Editing a minibinder against ribosomal protein uS7

The starting design is an 87-residue minibinder that lays two helices against small ribosomal subunit protein uS7 from Desulfatibacillum aliphaticivorans. Every structure here, and every verdict on whether an edit helps, hurts or changes nothing, is computed rather than measured.

The target sequence: MPRRREVPKREVLPDSRYNSELVAKFVNVIMRDGKKSVAEGILYDAFDIMEERTKEAPLEIFEKAINNIKPVIEVKSRRVGGSTYQIPMEVRANRRTALAMKWIMTYSRSRSEKKMSAKLAGELLDAYNNRGASIKKKEDTHRMAEANKAFAHYRW

The starting binder: EDEDEDEEDEEDEEEEEKKKAMKEQMMDVLAKKAKRVYKILKSGDLSEKDIKEIIKLFELLFIFKNVHSEDDFLELKKKIIKAIKSQ

Backbone model:
Amino acid sequence: MPRRREVPKREVLPDSRYNSELVAKFVNVIMRDGKKSVAEGILYDAFDIMEERTKEAPLEIFEKAINNIKPVIEVKSRRVGGSTYQIPMEVRANRRTALAMKWIMTYSRSRSEKKMSAKLAGELLDAYNNRGASIKKKEDTHRMAEANKAFAHYRW
Amino acid sequence: EDEDEDEEDEEDEEEEEKKKAMKEQMMDVLAKKAKRVYKILKSGDLSEKDIKEIIKLFELLFIFKNVHSEDDFLELKKKIIKAIKSQ
């Protein structure tokens, strides 16, 4: 039921510290049970860690990390009649951002650092340098789409 | 409680089903082509078209190995042997 509504996504107000809509969107991805201030604390601490380690602007690191993780193609399942087919398809812009943020969170949580802010900083820095589990996921997504395309002519 | 959270759970399950379906489809294609190449090799002299068929099999095998696990590749080997022996 909830997914049936095709409501246009509201513009997210920029965050107060970096004045960035992208940061605000990611705070919402981190947030659990409406605890926005906890999510902001985690993210801003991660940014402080990134700045200390690199001496670069953390917003720029974050933006590049997101861009590096964004997939451009993925395999989509289509049901036609009684059969399901897998087709490579270009990823829409809003979904690219959503996937990148989902993967950053998923793979940050599985990291070995002690604090969530350190996990997140590590994953973002790895992605900034085209490394890490989030980047591997993007690469796997692309490899699978390309493999699916190569096999499509021989399905039958 | 968010609609986004419900959507994420469905996407994870769909992703696992999608990966399994793609693996099975690739294995079926590869087994069929391996049977074809086996018949070509048994028939003797190879034409240019026959050589292209053999090369295509190796290209697809390489692609499969690049996107699937070593265990998946071992499963594929068994499927190919079984398919050839069933002739």

The binder's second helix carries Met22, Met26, Val29 and Leu30, and its third carries Leu60, Ile63 and Val67. Together they cover a largely nonpolar helical surface formed by the target's Met144, Ala147, Phe151 and Tyr154. Earlier in the second helix, Glu11 forms salt bridges with target Arg95 and Lys102, and Glu15 with target Lys137.

Changing methionine 22 to phenylalanine is predicted to leave the first candidate a much weaker binder. The methionine nestles among target Val75, Gln86, Met144 and Asn148. The ring trades Val75 for Ala147, while binder Lys18 also loses Val75 and binder Met26 loses Ala147. A rigid ring probably fits this spot less well than a flexible chain.

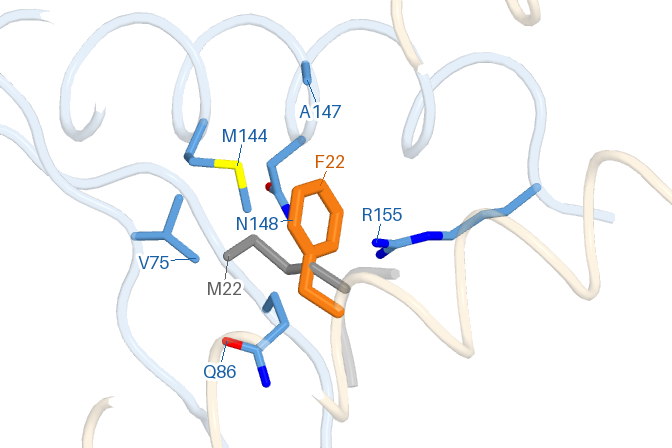
Methionine 22 (gray) to phenylalanine (orange), with target residues including Val75, Gln86, Met144, Ala147 and Asn148 in blue. Each close-up shows one of several predicted models, with close polar atoms joined by dashes; some don't hold up in repeat predictions, and the text doesn't count them.

With alanine 21 to threonine, in the second helix, the modelled complex seems far more loosely bound. The alanine only grazes target Gln86, and the candidate cannot be placed reliably on the target. Threonine's lower preference for helices may matter, but there are no new contacts to learn from.

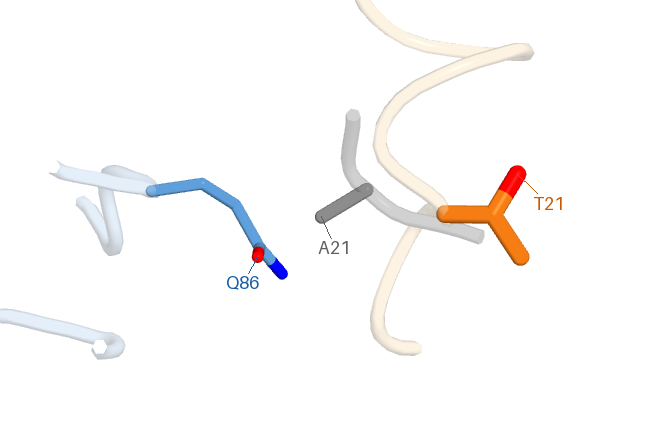
Alanine 21 to threonine, beside target Gln86.

Following glutamine 25 to arginine, a turn further along, the complex shows essentially unchanged predicted binding. Glutamine brushes target Thr84 and Gln86, and arginine brushes Gln86 and Arg155. Neither seems engaged enough to matter, and the starting design remains the current lead.

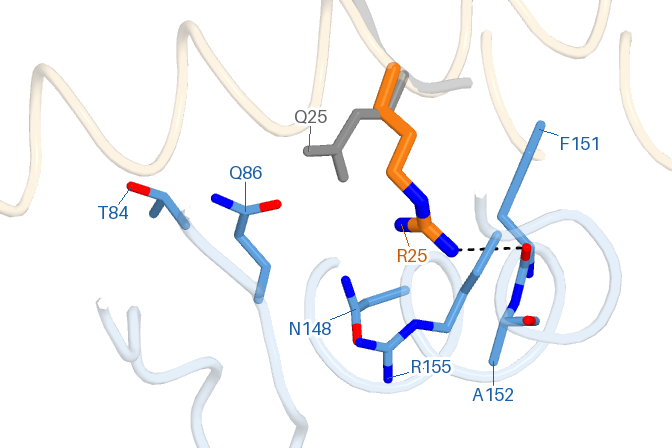
Glutamine 25 to arginine, near target Thr84, Gln86 and Arg155.

Combining lysine 18 to proline with lysine 32 to glutamate, both in the second helix, is expected to give a weaker binder. The lysines hydrogen-bond to the backbones of target Val75 and Trp156, respectively. Both bonds vanish, the binder shifts, and its Glu11 loses target Lys102. Proline may distort the helix, though either edit could be responsible.

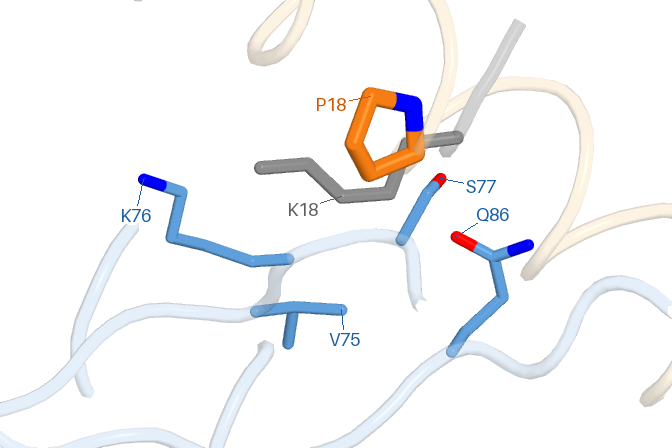
Lysine 18 to proline, with target Val75, Lys76, Ser77 and Gln86.

With isoleucine 63 to proline, the computed complex seems more loosely bound. Isoleucine rests against target Ala147 and Phe151, whereas proline meets Ala147 and Ala150. Losing the aromatic partner is one likely cost. Proline also lacks the backbone NH that helps hold a helix together, so it may unsettle the third helix.

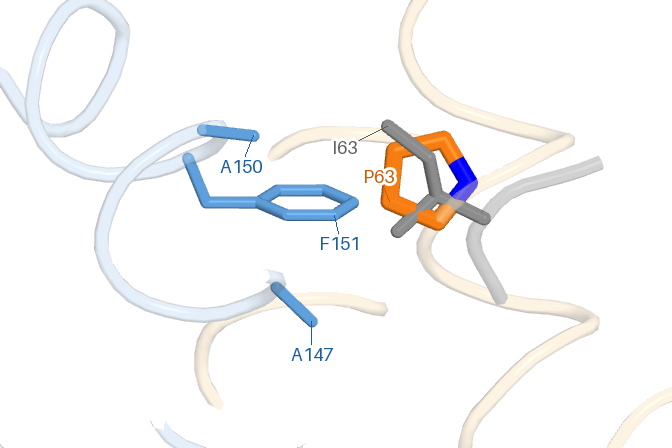
Isoleucine 63 to proline, with target Ala147, Ala150 and Phe151.

After lysine 18 to glutamate, predicted binding is about the same. The lysine's packing and hydrogen bond with target Val75 give way to packing against target Lys76 and Ser77, plus hydrogen bonds to that serine. One set of contacts apparently compensates for the other.

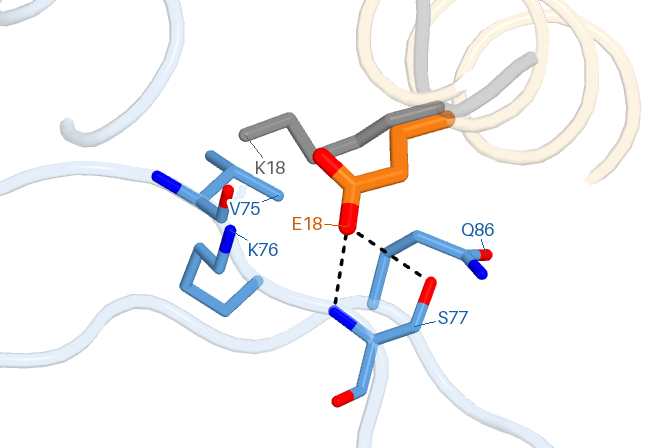
Lysine 18 to glutamate, with target Val75, Lys76, Ser77 and Gln86.

Making the edits glutamate 8 to leucine and asparagine 66 to aspartate is predicted to yield a stronger binder. Glu8, in a loop, has no lasting partner, but leucine lies against target Ala98, Leu99 and Lys102, and its backbone hydrogen-bonds to that lysine. In the third helix, Asp66 turns a glancing contact with target Arg143 into a salt bridge. Binder Glu7 also pairs with target Lys76, while binder Glu11 loses its bridge to Lys102. Either edit could supply the gain, and both carry forward in the current lead.

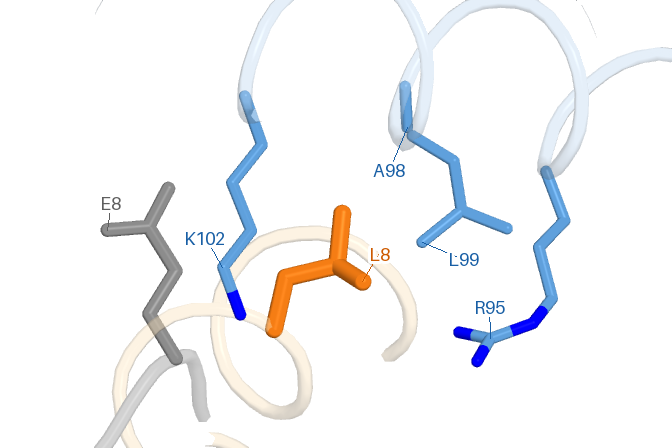
Glutamate 8 to leucine, with target Arg95, Ala98, Leu99 and Lys102.

With glutamate 1 to isoleucine and lysine 56 to asparagine, the modelled complex seems just as tightly bound. The binder's tip gives up a faint touch on target Asn94, and its Glu7 loses target Lys76. In the third helix, Asn56 keeps the packing against target Tyr154 and adds a hydrogen bond to it. Neither edit is kept.

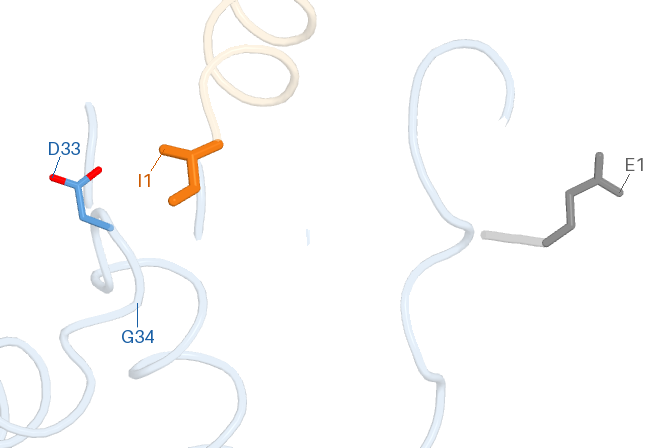
Glutamate 1 to isoleucine, with target Asp33 and Gly34 and the old binder overlaid on the new pose.

Following leucine 30 to lysine, the complex shows severely impaired binding in the prediction. Leucine sits against target Phe151, and the lysine candidate finds no dependable binding position. A charged side chain is probably a poor substitute against this nonpolar ring.

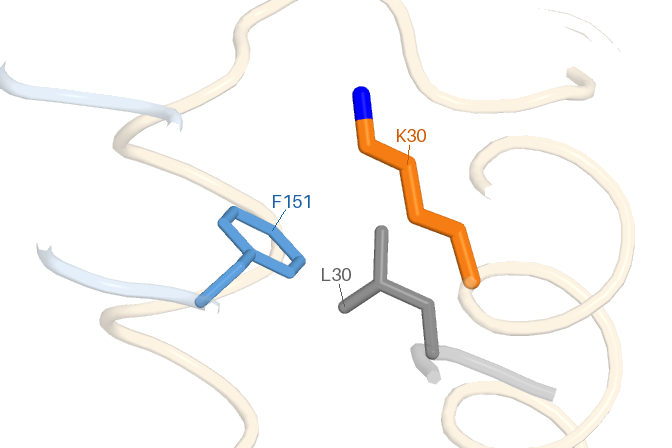
Leucine 30 to lysine beside target Phe151, with the candidate overlaid on the earlier pose.

Switching valine 67 to aspartate is expected to weaken the binder greatly. Valine touches target Arg143, Met144 and Ala147, while aspartate keeps only Arg143. An acid beside arginine might look attractive, but it forms no salt bridge, and binder Asp66 loses its own. This position appears to need nonpolar packing.

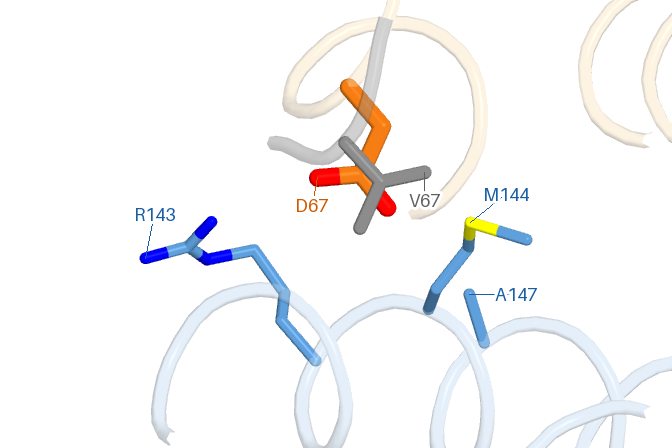
Valine 67 to aspartate, with target Arg143, Met144 and Ala147.

With alanine 21 to serine, the computed complex seems more loosely bound. In the current lead, Ala21 leans on target Gln86, and serine does too. However, the binder shifts, separating its Glu7 from target Lys76 and its Leu8 from target Leu99. Serine, like threonine, is more polar and less helix-friendly than alanine, which may explain both results.

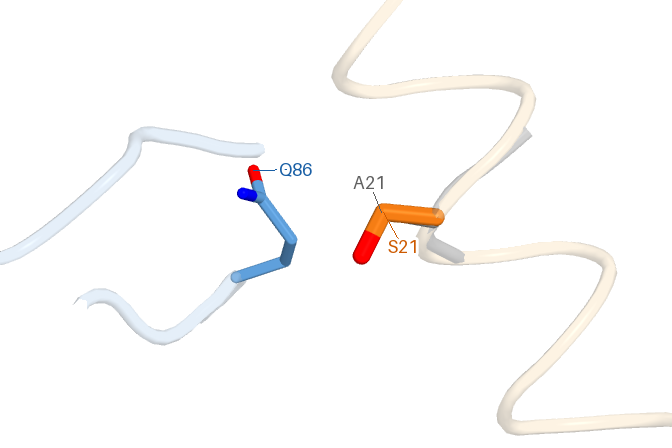
Alanine 21 to serine, beside target Gln86.

Following isoleucine 63 to tryptophan, predicted binding falls sharply. Isoleucine fits against target Ala147 and Phe151, but no trustworthy arrangement emerges for the tryptophan candidate. Given the proline result too, this site plausibly suits a medium-sized nonpolar residue that is comfortable in a helix.

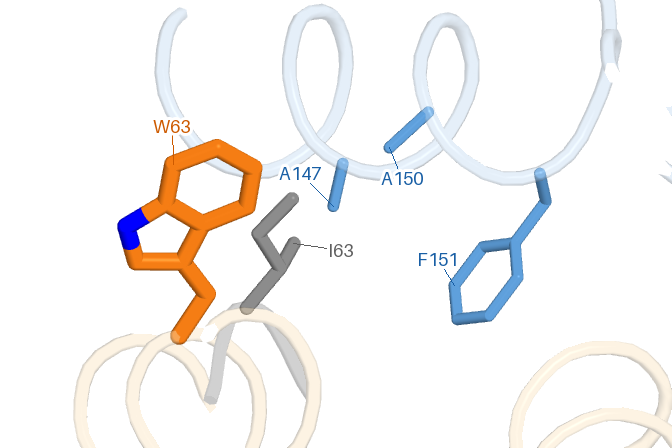
Isoleucine 63 to tryptophan, with target Ala147, Ala150 and Phe151.

Changing glutamate 1 to isoleucine on its own is predicted to leave an equally good binder. Again the light contact with target Asn94 disappears, along with the bridge from binder Glu7 to target Lys76. Neither seems to contribute much, and the current lead stands.

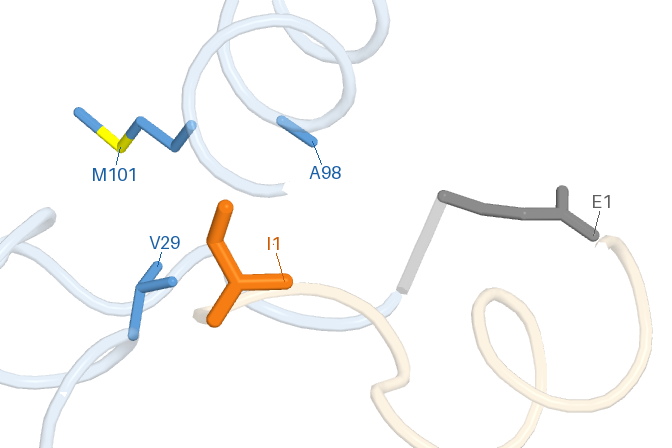
Glutamate 1 to isoleucine, with target Val29, Ala98 and Met101 and the old binder overlaid on the new pose.

With lysine 18 to valine, the modelled complex seems more tightly bound. Valine stays against target Val75 but drops the lysine's hydrogen bond. Binder Glu7 loses target Lys76, and binder Leu8 loses target Ala98 and Leu99, so the contacts alone do not explain the gain. Perhaps a compact nonpolar group suits Val75 better than lysine or glutamate does. This candidate becomes the current lead.

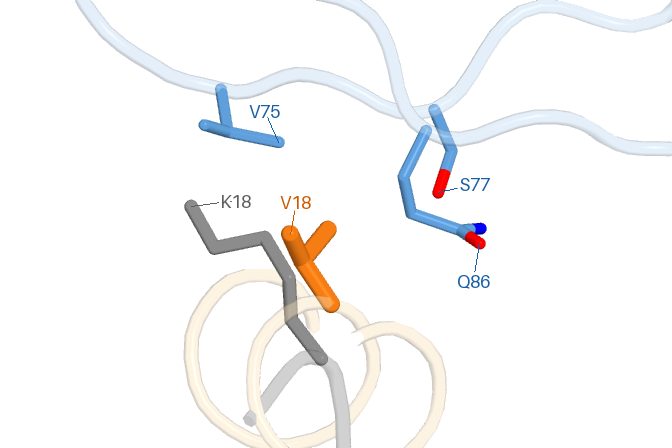
Lysine 18 to valine, with target Val75, Ser77 and Gln86.

After methionine 26 to arginine, the complex shows much poorer predicted binding. Methionine lies against target Phe151. Arginine keeps that contact, reaches target Ala147 and hydrogen-bonds to the backbone of target Met144, while binder Glu11 pairs with target Lys76. These additions probably cannot repay the cost of pulling a charge out of water onto a nonpolar surface.

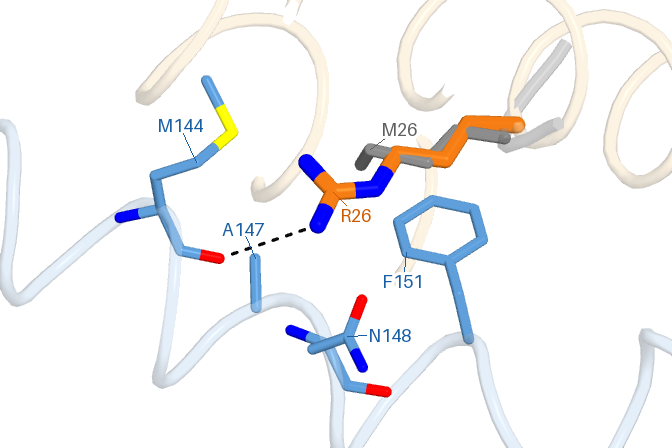
Methionine 26 to arginine, with target Met144, Ala147, Asn148 and Phe151.

Switching glutamate 11 to tyrosine is expected to make a stronger binder. A salt bridge with target Arg95 gives way to packing against target Leu99 and Lys102. The binder shifts, its Leu8 regains target Ala98 and Leu99, and its Val18 reaches target Lys76. The ring seems to extend the nonpolar patch around Leu8, and the edit joins the current lead.

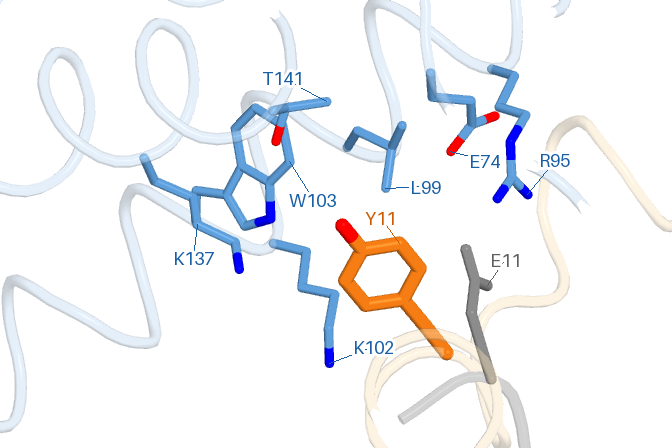
Glutamate 11 to tyrosine, with target Arg95, Leu99, Lys102 and Trp103.

With aspartate 4 to glutamate and glutamate 5 to glutamine, the computed complex seems about as tightly bound as before. These first-helix positions start with little or no contact. Glu4 now meets target Asn94 and Arg95, and Gln5 meets target Val29 and Ala98, hydrogen-bonding to the latter's backbone. Binder Gln25 meanwhile loses its hold on target Arg155, possibly offsetting the additions. Neither edit carries forward.

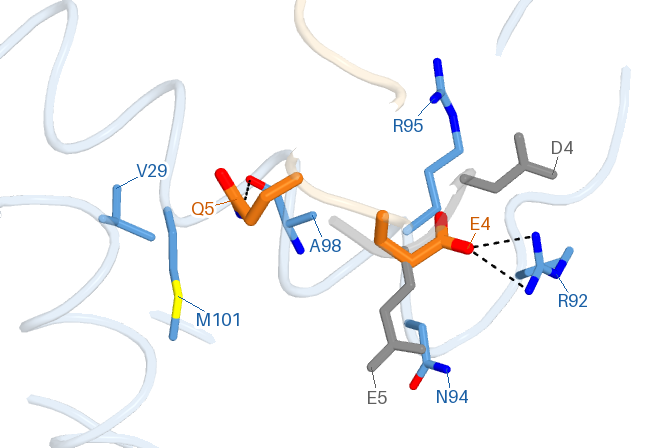
Aspartate 4 to glutamate and glutamate 5 to glutamine, with target Val29, Asn94, Arg95 and Ala98 and the old binder overlaid on the new pose.

Following glutamate 5 to histidine and methionine 26 to aspartate, predicted binding is heavily impaired. Glu5 only skims target Asn94, while Met26 rests on target Phe151, and the candidate's placement is too uncertain to interpret. A charge at position 26 is the likelier cause, given the arginine result, but the two edits are not tested separately.

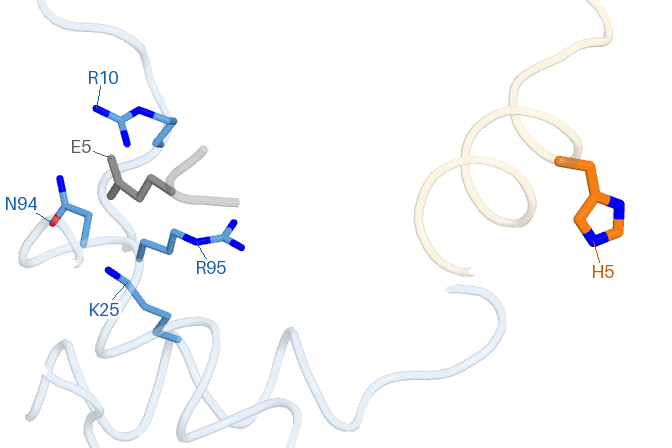
Glutamate 5 to histidine, with target Arg10, Lys25, Asn94 and Arg95 and the candidate overlaid on the earlier pose.

The best design overall carries glutamate 8 to leucine, glutamate 11 to tyrosine, lysine 18 to valine and asparagine 66 to aspartate. It is predicted to bind far better than the starting design, with a confidently modelled interface.

The final sequence: EDEDEDELDEYDEEEEEVKKAMKEQMMDVLAKKAKRVYKILKSGDLSEKDIKEIIKLFELLFIFKDVHSEDDFLELKKKIIKAIKSQ

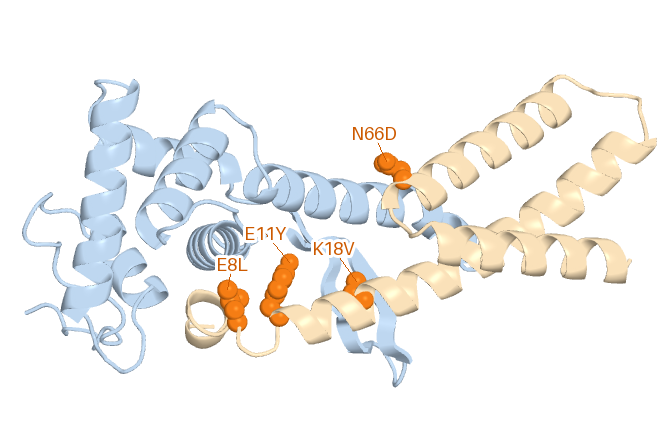
The final complex, with the target pale blue, the binder pale orange and side chains that differ from the start as orange spheres.

Against this target, the predictions favor a nonpolar binder face, made of Met22, Met26, Val29, Leu30, Leu60, Ile63 and Val67, over target Met144, Ala147, Phe151 and Tyr154. They also favor a compact nonpolar residue at binder position 18 against target Val75, alanine at 21 beside target Gln86, and tyrosine at 11 against target Leu99 and Lys102. Leucine at 8 on that same patch and aspartate at 66 opposite target Arg143 are favored as a pair.

The predictions argue against charges at binder positions 26, 30 and 67, bulky rings at 22 and 63, serine or threonine at 21, and proline within the contact helices. Edits at the binder's tip make little difference, and extra hydrogen bonds alone promise no gain. What the predictions mostly reward is keeping the nonpolar core intact and adding well-fitted packing beside it.